Engineer: The target is a ribonuclease P protein component from a Candidatus Saccharibacteria bacterium: MIRRANRFHGHHSVSKVRGDVLHGRFLSLRFAPNKKHDYRLAVVVSKKVASKAVTRNRIRRRVFELVRSQGRVTNTPIDAIFYAKTADIASISAQDLADEVLSLTKKALSRLS

The starting minibinder is: NERIRRMIRAANRTLDSLFDIRMLMIEQEEAEGDKEPSEASIEALARVYAAFLKAYEIREALKEELRQQ

Predicted complex (target, then binder):
Amino acid sequence: MIRRANRFHGHHSVSKVRGDVLHGRFLSLRFAPNKKHDYRLAVVVSKKVASKAVTRNRIRRRVFELVRSQGRVTNTPIDAIFYAKTADIASISAQDLADEVLSLTKKALSRLS
Amino acid sequence: NERIRRMIRAANRTLDSLFDIRMLMIEQEEAEGDKEPSEASIEALARVYAAFLKAYEIREALKEELRQQ
């Protein structure tokens, strides 16, 4: 689980992030460098994408866990916001979702260097 | 190869525009507070995603063509 210190606090802080956006099939990633010593991470899932809160929370957990286990974002002072485009993220194969998270985060980190 | 790269940039602009439309729809939802989204707004977002997928697949095909040059 991503630690509370590495999450955005409040909706306002997420909306203030200005940065490039990368598009995957299931997720889009907005990212920017930050001045902190650590990363910040959010996963946005609208009710129009998934009407049930249990589904939205499942999507968040799947994406958070992949970011944590892949270990790339967690070593960088980056603001990273994933936007879920489809409820299918709750049920697609772990491999397909992992491949997309890795592809997006590698490209984002490459652009920051 | 420059023609293919220009087509990829055009596809990226399309993906960016569809993302911006999605952001406007999210902002509208937040402005409505606890109100449940209408069936029309759910369908509208699904149609935006379908258009996104078409543009996304075109971009991926162009990237593959560039790789094989």

How does it sit?

Analyst: Two helices lie against the target's strands and loops. On the first, F19 rests on target V21, H23, S28 and Y83, while L15 and D16 meet H23. On the second, Y56 covers target G24 and R25, and E57 pairs with R25. Both helices and their connecting loop surround target K48. All structures and binding changes here are computational predictions, not measurements.

Engineer: What happens with M23Q, M25F, A40E and Y49N?

Analyst: This candidate is computed to be favorable and becomes the best design so far. In the second helix, Y49 touched target R25, K85 and T86; the smaller N49 instead hydrogen-bonds to the K85 backbone. Q23 still meets target Y83, F25 keeps the backbone bond to K48, and E40 makes no lasting contact. No substitution earns individual credit.

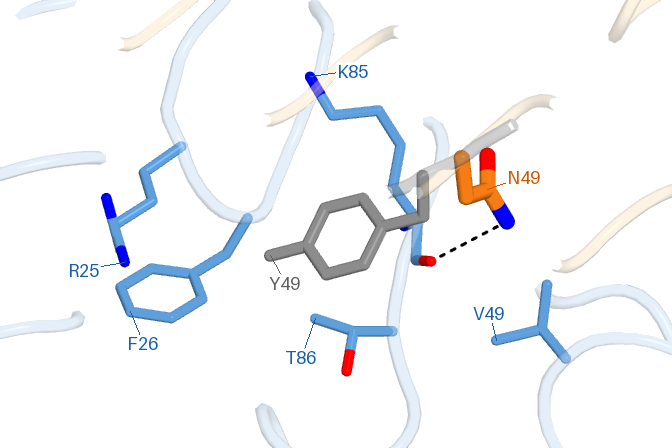
Y49N near target R25, K85 and T86, with the old side chain gray, the new orange and target residues blue. The close-ups each come from a single predicted structure, whose polar contacts are dashed; only those that persist from model to model count as bonds in the text.

Engineer: Building on that, what about F19H, R22K, I42V and E57L?

Analyst: They are computed to be strongly unfavorable, with no reliable placement of the binder. Histidine offers less hydrophobic surface than F19, and leucine cannot replace E57's salt bridge to target R25. R22's bond to the target A84 backbone and I42's contact with K48 may also suffer.

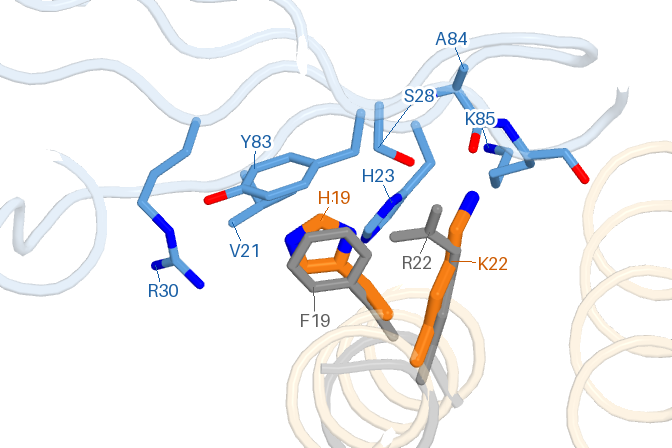
R22K and F19H, overlaid on the earlier pose, near target H23, Y83 and K85.

Engineer: And L15K with Y56H?

Analyst: That pair is computed to be very unfavorable, leaving the binding mode uncertain. L15 lay against target H23, and Y56 against G24 and R25. A charged lysine and a smaller ring may cover that stretch poorly.

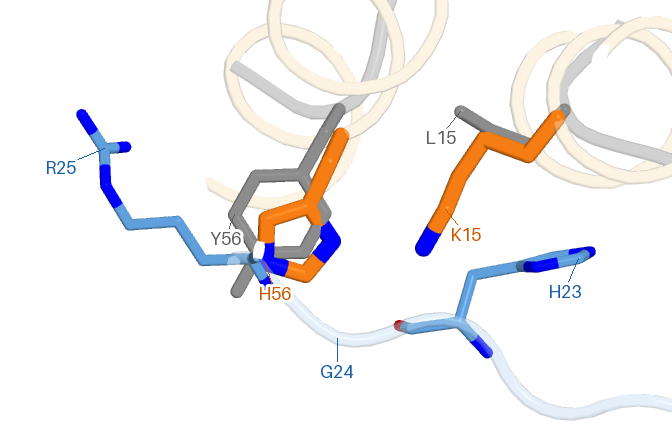
Y56H and L15K, overlaid on the earlier pose, beside target H23, G24 and R25.

Engineer: How do I42K and F52M fare in the second helix?

Analyst: Together they are computed to be favorable, so both carry forward. K42 still touches target K48, and M52 retains the phenylalanine's contacts with H23 and K85. Binder N49 gains packing against K85 as R22 loses it. Flexible methionine may fit more easily, but these contacts don't clearly explain the gain.

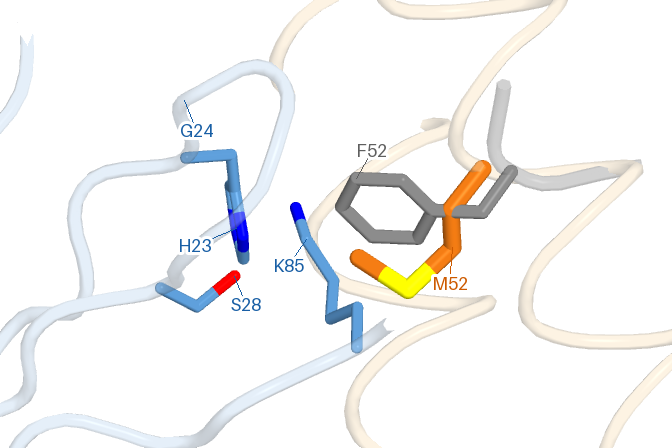
F52M beside target H23 and K85.

Engineer: What about D34E, S41I, K42R and Y56R?

Analyst: The set is computed to be heavily unfavorable, and no dependable complex emerges. Loop residue D34 only grazed target K47, while S41 and K42 flanked K48. Isoleucine could crowd that lysine, and R56 would bring positive charge near target R25.

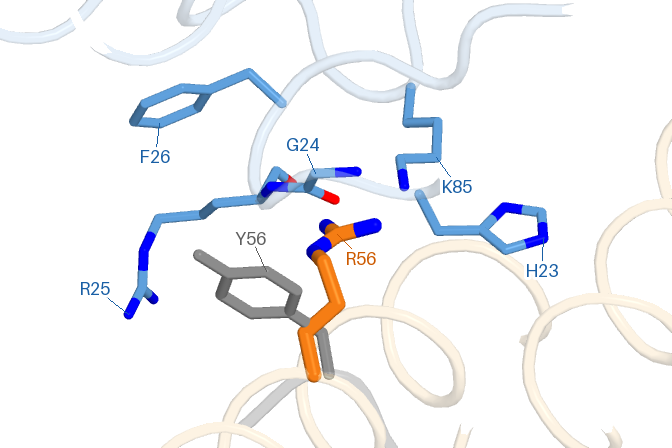
Y56R, overlaid on the earlier pose, near target G24 and R25.

Engineer: Do E43R and A55V change anything?

Analyst: They are computed to be roughly neutral and are not kept. Neither second-helix position holds a steady contact with the target, before or after, which probably explains the tolerance.

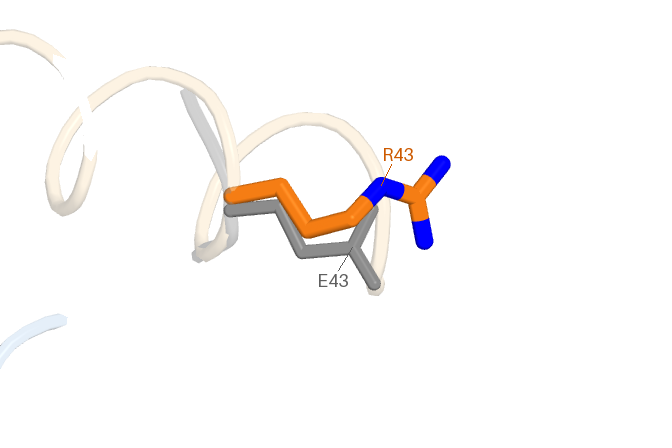
E43R, with no target residue close enough to draw.

Engineer: And R22W with Q28E, in the first helix?

Analyst: Again the result is computed to be about neutral, so neither stays. W22 trades a bond to the target A84 backbone for packing against Y83, A84 and K85. Previously uninvolved, position 28 forms a salt bridge with target K48. Binder Q23 gains hydrogen bonds to target R30 and Y83, while M52 leaves H23. Extra contacts need not improve predicted binding.

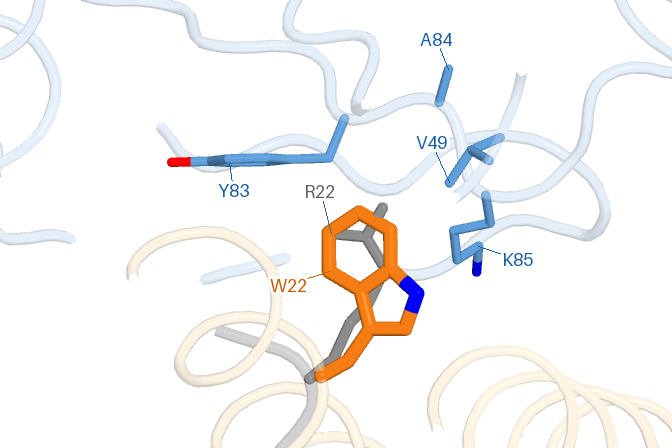
R22W beside target Y83, A84 and K85.

Engineer: What do L15Y and E29Y do?

Analyst: They are computed to be sharply unfavorable, without a trustworthy pose. Tyrosine may be too bulky where L15 met target H23. In the same helix, E29 hydrogen-bonded to target S46 and the K47 backbone beside K48, a basic loop that plausibly prefers a carboxylate.

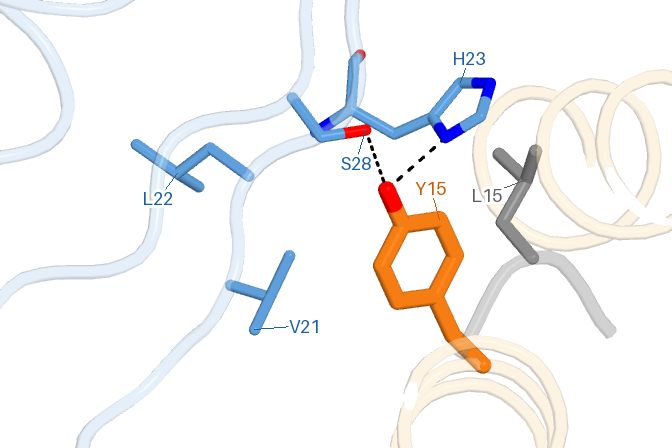
L15Y near target V21 and H23.

Engineer: How about L15N, Q23T, L53D and Y56W?

Analyst: This candidate is computed to be highly unfavorable. N15 still meets target H23, but T23 leaves Y83 and merely brushes R30. D53 swaps packing on target R25 for a salt bridge with K85, and W56 keeps G24 and R25 while bonding to the H23 backbone. Binder N49 and M52 lose their packing, which may outweigh the new polar contacts.

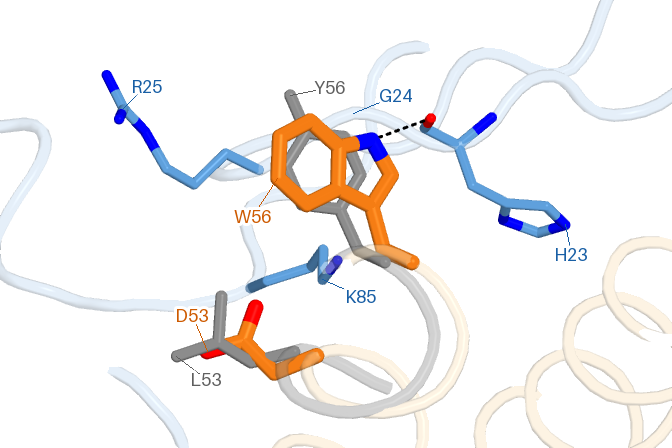
Y56W and L53D near target H23, R25 and K85.

Engineer: What follows from K42H and L45Y?

Analyst: The effect is computed to be markedly unfavorable. Both residues lay against target K48; Y45 still does, but H42 scarcely reaches it. Binder F25 and S41 lose contacts with K48, and P37 with K47, suggesting that the rings disturb the fit around this loop.

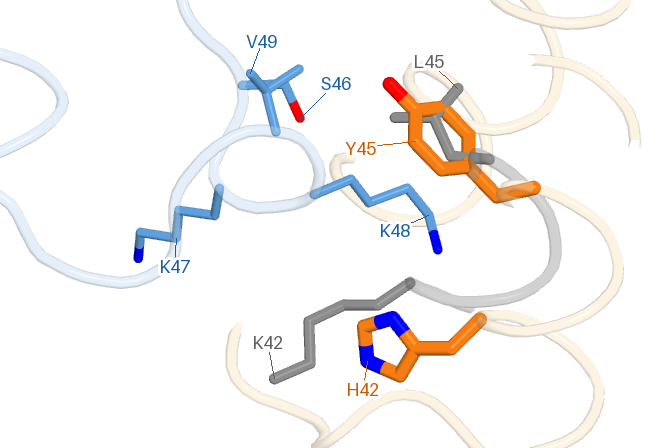
L45Y and K42H beside target K47 and K48.

Engineer: And R22V with Q23N?

Analyst: These are computed to be very unfavorable, and the binder shifts. V22 gives up the bond to target A84 and touches Y83, while N23 extends its contacts from Y83 to H11 and S15. Salt bridges form with target R18 and R30, but binder L15 and D16 let go of H23, perhaps the costlier change.

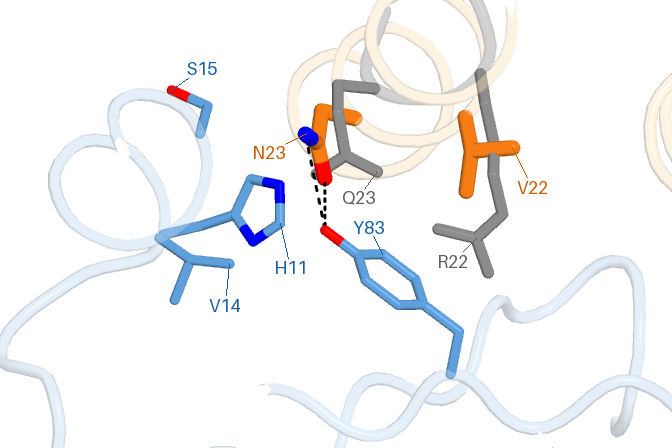
Q23N and R22V near target H11, S15 and Y83, with the old binder overlaid on the new pose.

Engineer: What about D16E and K42M?

Analyst: The pair is computed to be strongly unfavorable, with no convincing docking. Glutamate's extra length could spoil D16's hydrogen bond to target H23, and methionine changes the surface beside target K48. Their effects can't be separated.

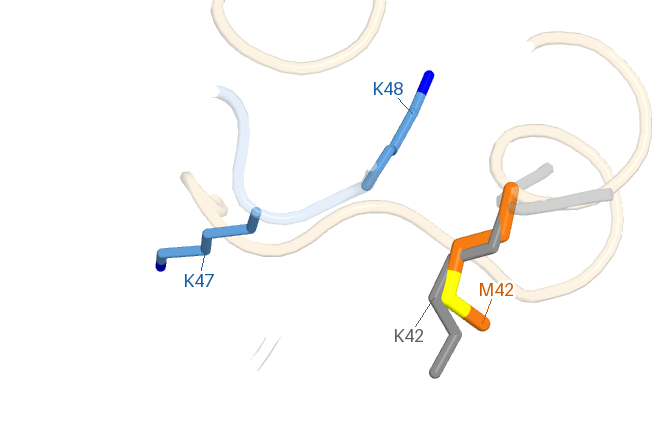
K42M, overlaid on the earlier pose, near target K47 and K48.

Engineer: How do F19Y and Y56Q come out?

Analyst: They are computed to be severely unfavorable, and the binder's position becomes unclear. The added hydroxyl may not fit F19's site among target V21, H23, S28 and Y83, while glutamine removes the ring covering G24 and R25.

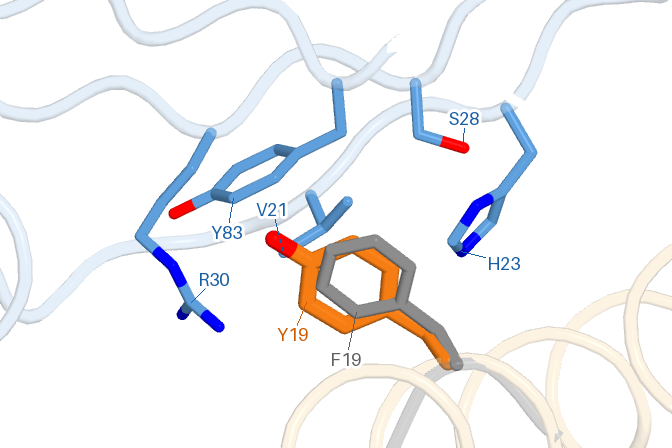
F19Y, overlaid on the earlier pose, among target V21, H23, S28 and Y83.

Engineer: And Q23M with E43R?

Analyst: This too is computed to be highly unfavorable. M23 touches target Y83 as glutamine did, R43 stays clear, and neighbors even gain packing, so contacts don't explain the drop. E43R was tolerated alongside A55V, which casts suspicion on the methionine.

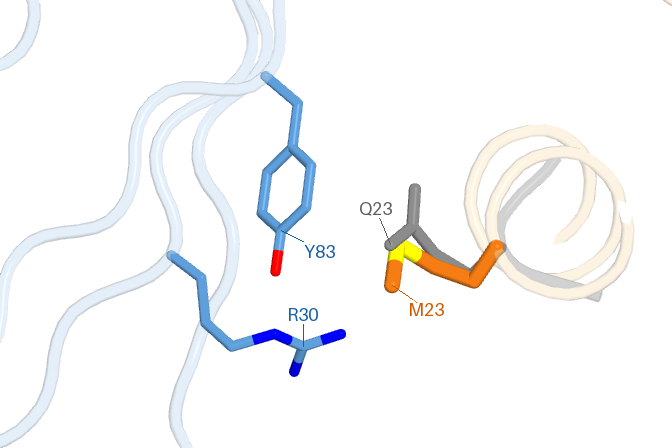
Q23M beside target R30 and Y83.

Engineer: What if Q23M comes with E29A, N49A and Y56E?

Analyst: The combination is computed to be deeply unfavorable and yields no credible arrangement. Besides changing the residue at target Y83, it removes the side chains bonding to S46, K47 and K85, and the ring over G24 and R25. Any of these could contribute.

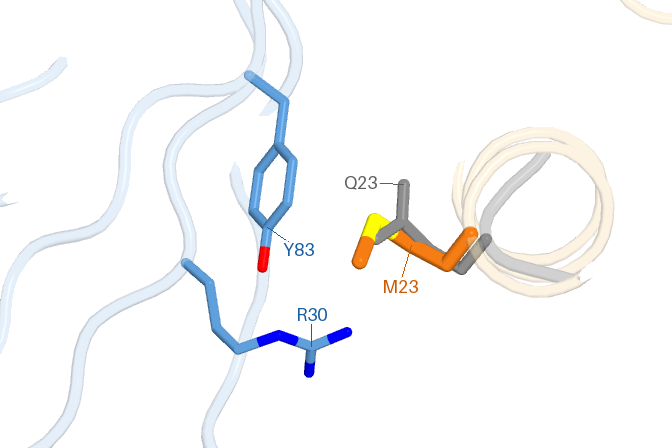
Q23M, overlaid on the earlier pose, near target R30 and Y83.

Engineer: What do A10R and R22S do in the first helix?

Analyst: They are computed to be favorable, replacing the best design so far. Position 10 stays off the interface, and S22 drops arginine's bond to target A84. Binder F25 gains packing on target K48, I26 on Y83, and G33 a backbone bond to K47, though M52 leaves H23. The smaller serine may let the helix settle closer, but its effect isn't isolated.

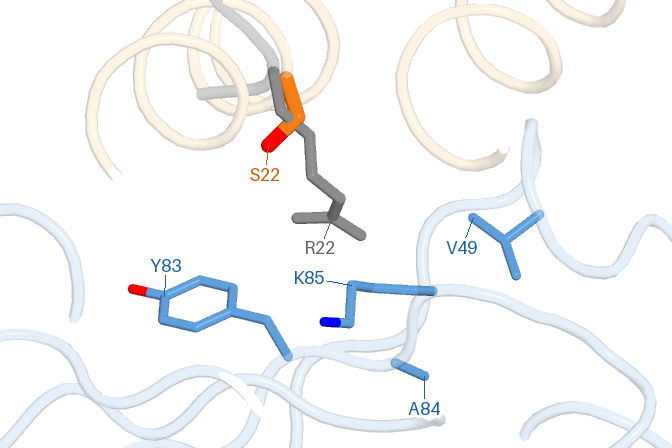
R22S near target Y83, A84 and K85.

Engineer: Where does that leave the design?

Analyst: That candidate is the overall best, computed to be far more favorable than the start, with a confidently predicted interface. It carries A10R, R22S, M23Q, M25F, A40E, I42K, Y49N and F52M: NERIRRMIRRANRTLDSLFDISQLFIEQEEAEGDKEPSEESKEALARVNAAMLKAYEIREALKEELRQQ

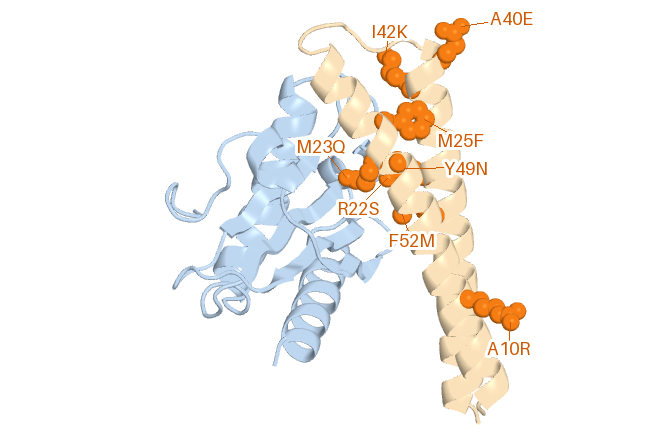
The final complex, target pale blue and binder pale orange, with substituted side chains as orange spheres.

Engineer: So what does this target want?

Analyst: Substitutions came in groups, so individual preferences are inferences. Around target H23, the predictions favor hydrophobic L15 and F19, with D16 as a short hydrogen-bonding partner. At target G24 and R25, they favor aromatic Y56 and acidic E57. Polar Q23 suits target Y83, while N49 and flexible M52 suit K85, and position 22 can be small. The target's S46 to K48 loop is best met by E29's carboxylate, with F25, P37, S41, K42 and L45 around K48. The predictions argue against rings at 42 and 45 together, replacing L15, F19 or Y56, and trading established packing for new salt bridges.